User: The target is excisionase from Comamonas.

Target sequence: MKQTETATAATRDTVRTDPGQEPSVDWVLAEKYEELTGVTPMAVHNRRRAGVWLDGKHCAVVARRLYVNIKEADKWIQSQISPRRLA

Starting nanobody binder, numbered sequentially along the chain: QVQLVESGGGSVQAGGSLRLSCAASGSISKIFLMGWFRQAPGKEREGVAALNRKRGTPYYADSVKGRFTVSLDNAKNTVYLQMNSLKPEDTALYYCAAIEETDDLTIFDLDDWYWGQGTQVTVSA

Computed backbone of the complex, before any changes:
Amino acid sequence: MKQTETATAATRDTVRTDPGQEPSVDWVLAEKYEELTGVTPMAVHNRRRAGVWLDGKHCAVVARRLYVNIKEADKWIQSQISPRRLA
Amino acid sequence: QVQLVESGGGSVQAGGSLRLSCAASGSISKIFLMGWFRQAPGKEREGVAALNRKRGTPYYADSVKGRFTVSLDNAKNTVYLQMNSLKPEDTALYYCAAIEETDDLTIFDLDDWYWGQGTQVTVSA
């Protein structure tokens, strides 16, 4: 029932597959995100400050630059349209 | 001010198709998403489909994926909803909706959207 073997099976399962199975590389600068979508870098900052967008998921600051994960941003927008958010 | 005018609603039998149209006019330069919500009697208004005006990315409710297609004609500022394989459960008042990008927009409350008048879609068994 409980595992007594730990390393061997996990080693095989940690191999990343080719790009066809990974999420697309969607991290872009907030300025590029504005070019693509019309969402301003200030709007991104405000979502981040409000805790609506999370560091390491929807956005990240790396070397003083703000990045947006397009795939996670799209999932978030999806969630704002389909499920009820407020009464 | 943004004005949204829907058309294309009607009655069809289950399995049928309808195409809704919504023309936007007025101060539309900041509209970020355009799309469709629906409301059946006794239920809350729910999102059906929308897309980003600039990028063209569509968003769909799970209940309509594969059956409905949202599209946009930017030259006419008109969003369309092609509804195929219609079911009685799709019966509702369908509203065109648009939301503006602003620096302060965080979550998308229903009061943040501009709304059309609604067009009735009725799907009989």

All structures and binding changes here are computed predictions, not laboratory measurements.

The binder's Ile107, in CDR3, rests against the target's Val52. Would a candidate with isoleucine 107 to lysine bind better?

Reply: Most likely, yes, by prediction, and it becomes the parent. Lys107 leaves Val52 and only grazes the target's Trp76 and Gln80, while the binder's Ala50 meets the target's Ile81. A flexible, charged side chain may suit this spot, though such light contacts hardly explain the gain.

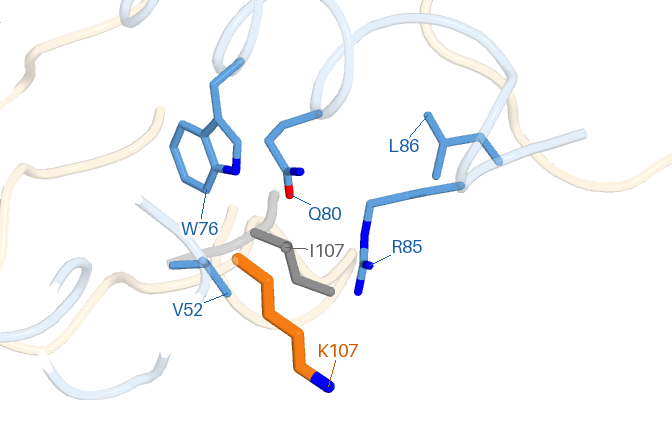
Isoleucine 107 to lysine, with the old side chain gray, the new one orange, and target residues including Val52, Trp76 and Gln80 blue. The close-ups each come from a single predicted structure, whose polar contacts are dashed; the text follows the consensus of the predictions, so the two can differ.

User: Tyr59, in the binder's CDR2, hydrogen-bonds to the target's Asp74 and lies against Ile77 and Gln78. Weaker or stronger with tyrosine 59 to serine?

Reply: Weaker, the prediction says. Of those partners, Ser59 keeps only Gln78. Serine is probably too short to reach Asp74 or cover Ile77, and new contacts elsewhere with the target's Ile77, Ile81 and Pro83 do not compensate.

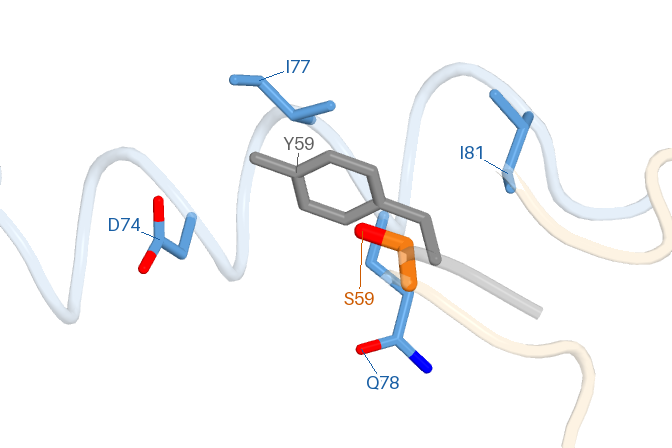
Tyrosine 59 to serine, beside the target's Asp74, Ile77, Gln78 and Ile81.

User: The binder's Asp104, in CDR3, just brushes the target's Asn46. What is the impact of aspartate 104 to glutamate?

Reply: Predicted binding is essentially unaffected. The longer Glu104 hydrogen-bonds to Asn46, but that bond may merely replace one to water.

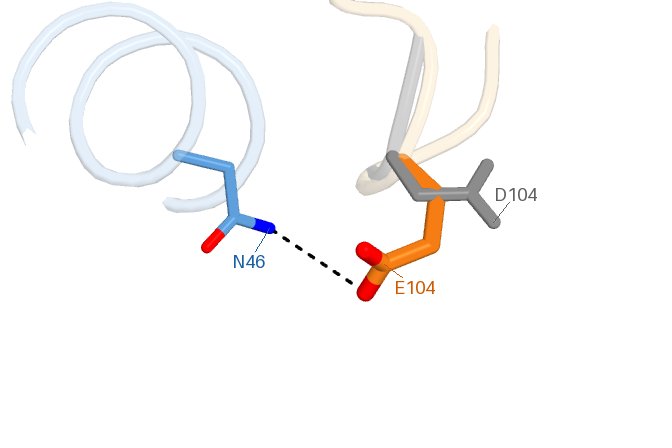
Aspartate 104 to glutamate, near the target's Asn46.

User: The parent's Lys107 skims the target's Trp76 and Gln80. What consequence does lysine 107 to leucine have?

Reply: Modelled binding becomes weaker, so lysine stays. Leu107 settles against the target's Val52, as isoleucine did. Both hydrophobic residues trail lysine, suggesting that this position prefers a polar side chain to that contact.

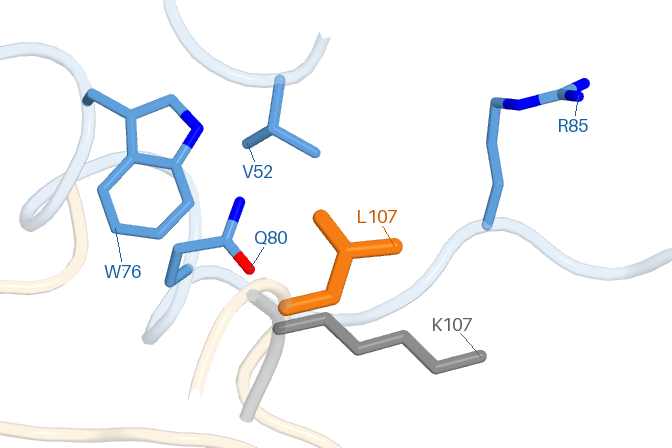
Lysine 107 to leucine, with the target's Val52, Trp76, Gln80 and Arg85.

User: Glu101, in the binder's CDR3, touches the target's Val39 and hydrogen-bonds to Thr40's side chain and backbone. Would glutamate 101 to asparagine beat the parent?

Reply: Probably not; they are predicted to be even. Asn101 keeps Val39 and bonds to the target's Gly38 backbone instead, while the binder's Asn52 loses its bond to the target's Thr37. This loop apparently accepts different arrangements, with no need for a negative charge here.

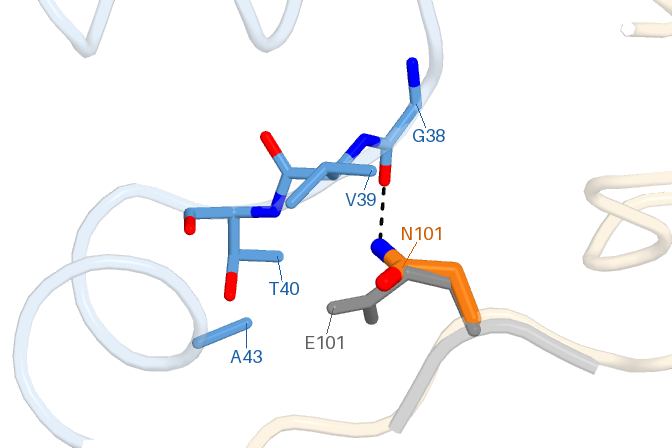
Glutamate 101 to asparagine, by the target's Gly38, Val39 and Thr40.

User: The binder's Thr106, also in CDR3, leans on the target's Arg47. Weaker or stronger with threonine 106 to isoleucine?

Reply: Neither, as computed. Ile106 adds the target's Asn46 and Val52, and the binder's Lys107 also reaches Val52. More contact in this area seems to bring little benefit.

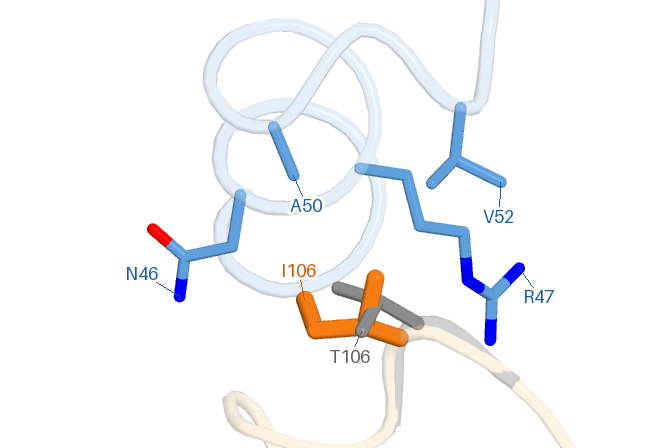
Threonine 106 to isoleucine, among the target's Asn46, Arg47, Ala50 and Val52.

User: Back to the binder's Tyr59, which meets the target's Asp74, Ile77 and Gln78. How does tyrosine 59 to tryptophan affect binding?

Reply: Predicted binding strength decreases. Trp59 touches Gln78 and Ile81 but gives up Asp74 and Ile77, and the binder's Tyr60 loses its backbone bond to Gln78. Smaller and larger replacements both lose the same partners, so tyrosine's ring and the reach of its hydroxyl probably matter.

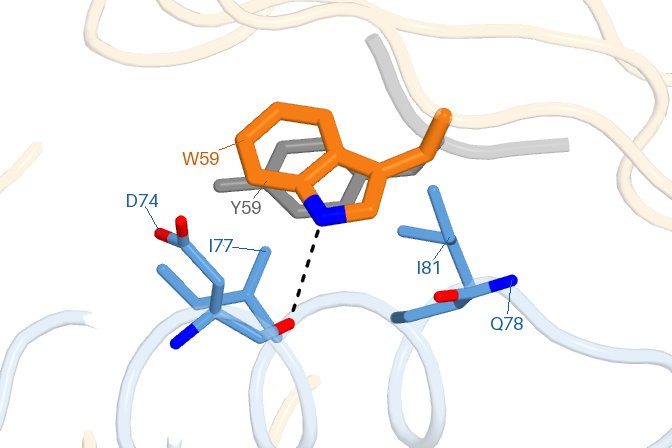
Tyrosine 59 to tryptophan, against the target's Asp74, Ile77, Gln78 and Ile81.

User: Phe108, in the binder's CDR3, nestles against the target's Trp76, Gln80 and Ile81, with its backbone bonded to Gln80. What follows from phenylalanine 108 to tryptophan?

Reply: Binding is expected to weaken. Trp108 keeps Trp76 and Gln80 and trades Ile81 for Ile77. Despite new contacts elsewhere, the binder's Leu105 loses its backbone bond to the target's Arg47, so the bulkier ring may displace the loop.

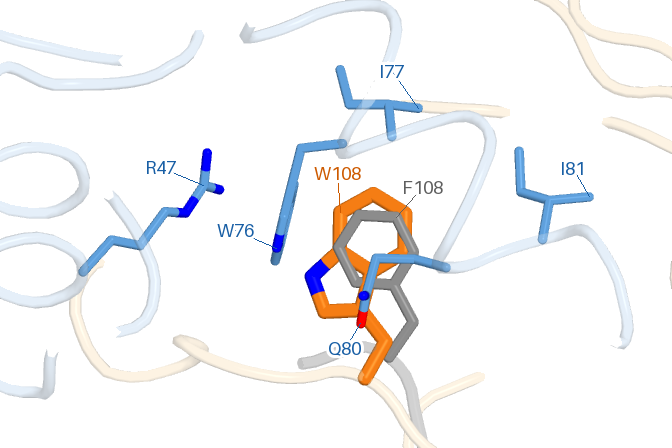
Phenylalanine 108 to tryptophan, with the target's Arg47, Trp76, Ile77, Gln80 and Ile81.

User: The binder's Asn52, in CDR2, touches the target's Thr37 and hydrogen-bonds to its backbone. Would asparagine 52 to methionine outdo the parent?

Reply: Most likely, yes, according to the prediction, and this candidate is the new parent. Met52 stays against Thr37 without the hydrogen bond, and the binder's Leu33 now meets the target's Ile77. A pliable nonpolar chain may fit this patch better, and it costs less to bury than an amide.

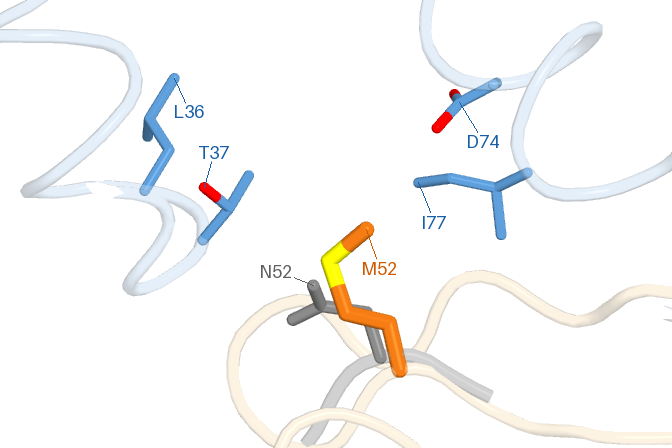
Asparagine 52 to methionine, near the target's Leu36, Thr37, Asp74 and Ile77.

User: In this parent, Phe108 contacts the target's Trp76 and Gln80. Weaker or stronger with phenylalanine 108 to tyrosine?

Reply: Neither, by prediction. Tyr108 preserves both contacts and the backbone bond to Gln80. The site seems to accommodate an added hydroxyl more easily than tryptophan's double ring.

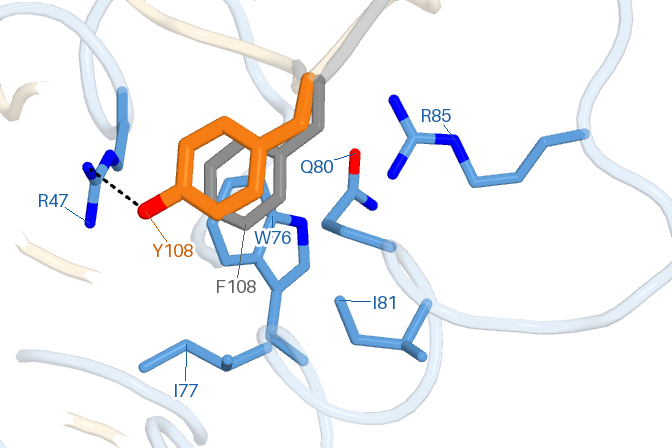
Phenylalanine 108 to tyrosine, with target residues including Trp76 and Gln80.

User: The binder's Glu101 now touches the target's Val39 and forms a salt bridge with Arg47. What is the impact of glutamate 101 to phenylalanine?

Reply: Computed binding is about the same. Phe101 gives up the salt bridge and lies across the target's Val39, Thr40 and Ala43, with small contact changes elsewhere. Nonpolar contact may offset the lost charge pair. Every residue tried here keeps Val39.

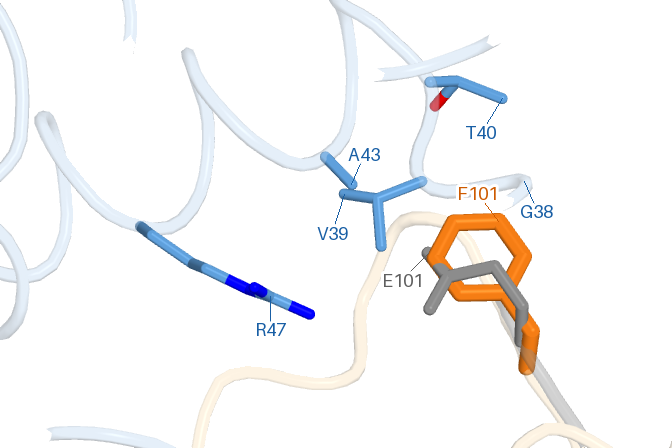
Glutamate 101 to phenylalanine, by the target's Val39, Thr40, Ala43 and Arg47.

User: Leu33, in the binder's CDR1, sits against the target's Ile77. What consequence does leucine 33 to aspartate have?

Reply: Predicted binding becomes far weaker. No reliable bound arrangement emerges, so new contacts cannot be described. Burying a charge against a hydrophobic side chain is costly, which is a plausible cause.

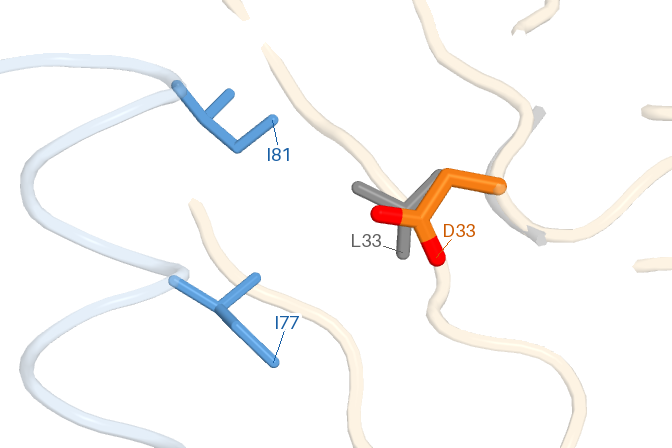
Leucine 33 to aspartate, laid onto the parent's pose beside the target's Ile77 and Ile81.

User: The binder's Asp104 still only grazes the target's Asn46. Would aspartate 104 to histidine beat the parent?

Reply: Probably not; the prediction puts them level. His104 makes equally faint contact with Asn46. Since glutamate also changes little, this position appears peripheral.

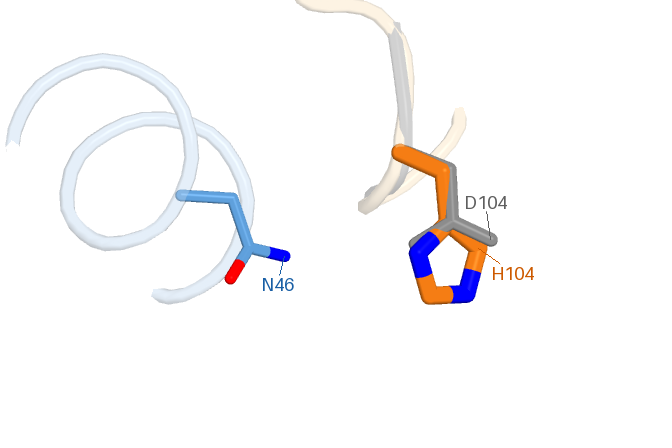
Aspartate 104 to histidine, near the target's Asn46.

User: Ile99, in the binder's CDR3, has no consistent contact with the target. Weaker or stronger with isoleucine 99 to leucine?

Reply: Neither, as modelled. Leu99 makes no lasting contact either, and so similar a side chain probably leaves the loop undisturbed.

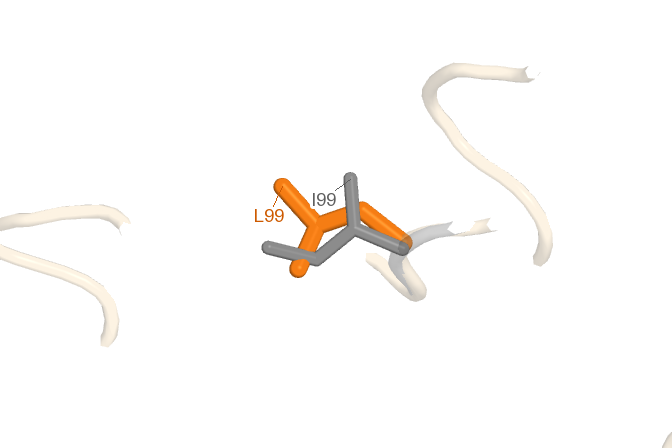
Isoleucine 99 to leucine, with no target residue close enough to draw.

User: Asp103, in the binder's CDR3, hydrogen-bonds to the target's Thr40, touches Met42 and bonds through its backbone to Asn46. How does aspartate 103 to proline affect binding?

Reply: Expected binding strength is largely unaffected. Pro103 loses Thr40 but retains Met42 and the backbone bond. Either the Thr40 bond contributes little or proline's rigidity makes up for it.

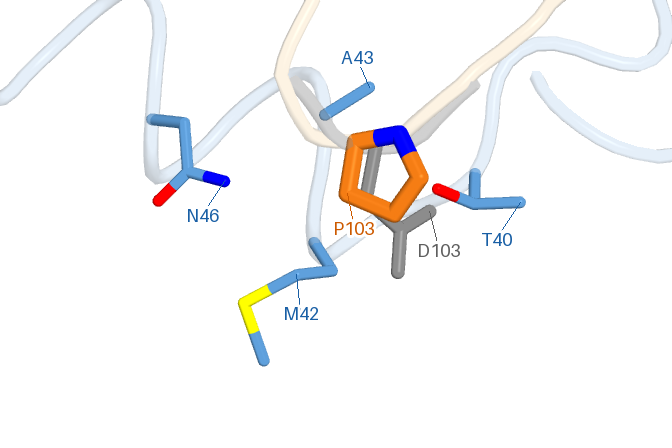
Aspartate 103 to proline, with the target's Thr40, Met42, Ala43 and Asn46.

User: The binder's Phe32, in CDR1, touches the target's Val39 and Ile77. What follows from phenylalanine 32 to tyrosine?

Reply: Predicted binding is roughly unchanged. Tyr32 keeps Val39 and loses Ile77, suggesting that this ring's contact with Ile77 is dispensable.

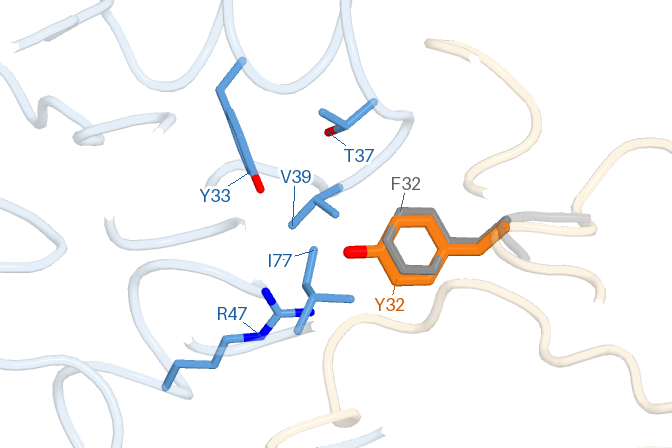
Phenylalanine 32 to tyrosine, with target residues including Val39 and Ile77.

User: Which design comes out best overall?

Reply: The parent carrying isoleucine 107 to lysine and asparagine 52 to methionine, which is predicted to bind far better than the starting nanobody.

Final sequence: QVQLVESGGGSVQAGGSLRLSCAASGSISKIFLMGWFRQAPGKEREGVAALMRKRGTPYYADSVKGRFTVSLDNAKNTVYLQMNSLKPEDTALYYCAAIEETDDLTKFDLDDWYWGQGTQVTVSA

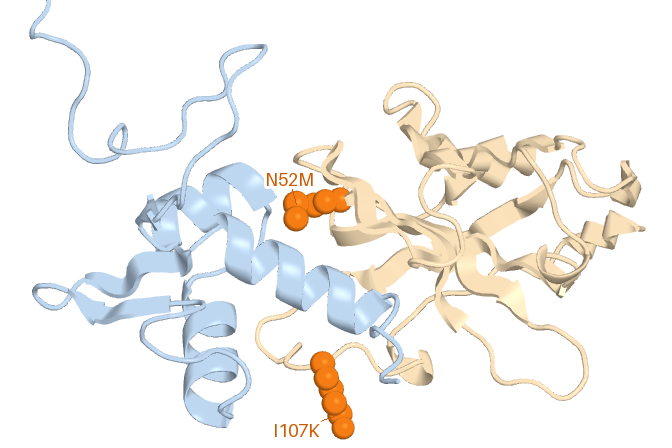
The whole final complex, with the target pale blue, the binder pale orange and the side chains that differ from the start as orange spheres.

User: What does this target want from a binder?

Reply: The predictions favor close, largely nonpolar cover of the target's helix from Asp74 to Ile81. On the binder, that means leucine at 33 against Ile77, tyrosine at 59 reaching Asp74, and phenylalanine or tyrosine at 108 against Trp76 and Gln80. They also favor methionine over asparagine at binder position 52, beside the target's Thr37, and lysine at 107.

The binder's Ala50 and Trp113 cover the target's Ile81, and backbone bonds from binder positions 60, 103, 105 and 108 hold Gln78, Asn46, Arg47 and Gln80, though their contributions are not isolated. Binder positions 32, 99, 101, 103, 104 and 106 tolerate the replacements tried, and extra contacts there bring no clear predicted gain.

The predictions disfavor aspartate at binder position 33 most of all, and also serine or tryptophan at 59, tryptophan at 108, and leucine or isoleucine at 107.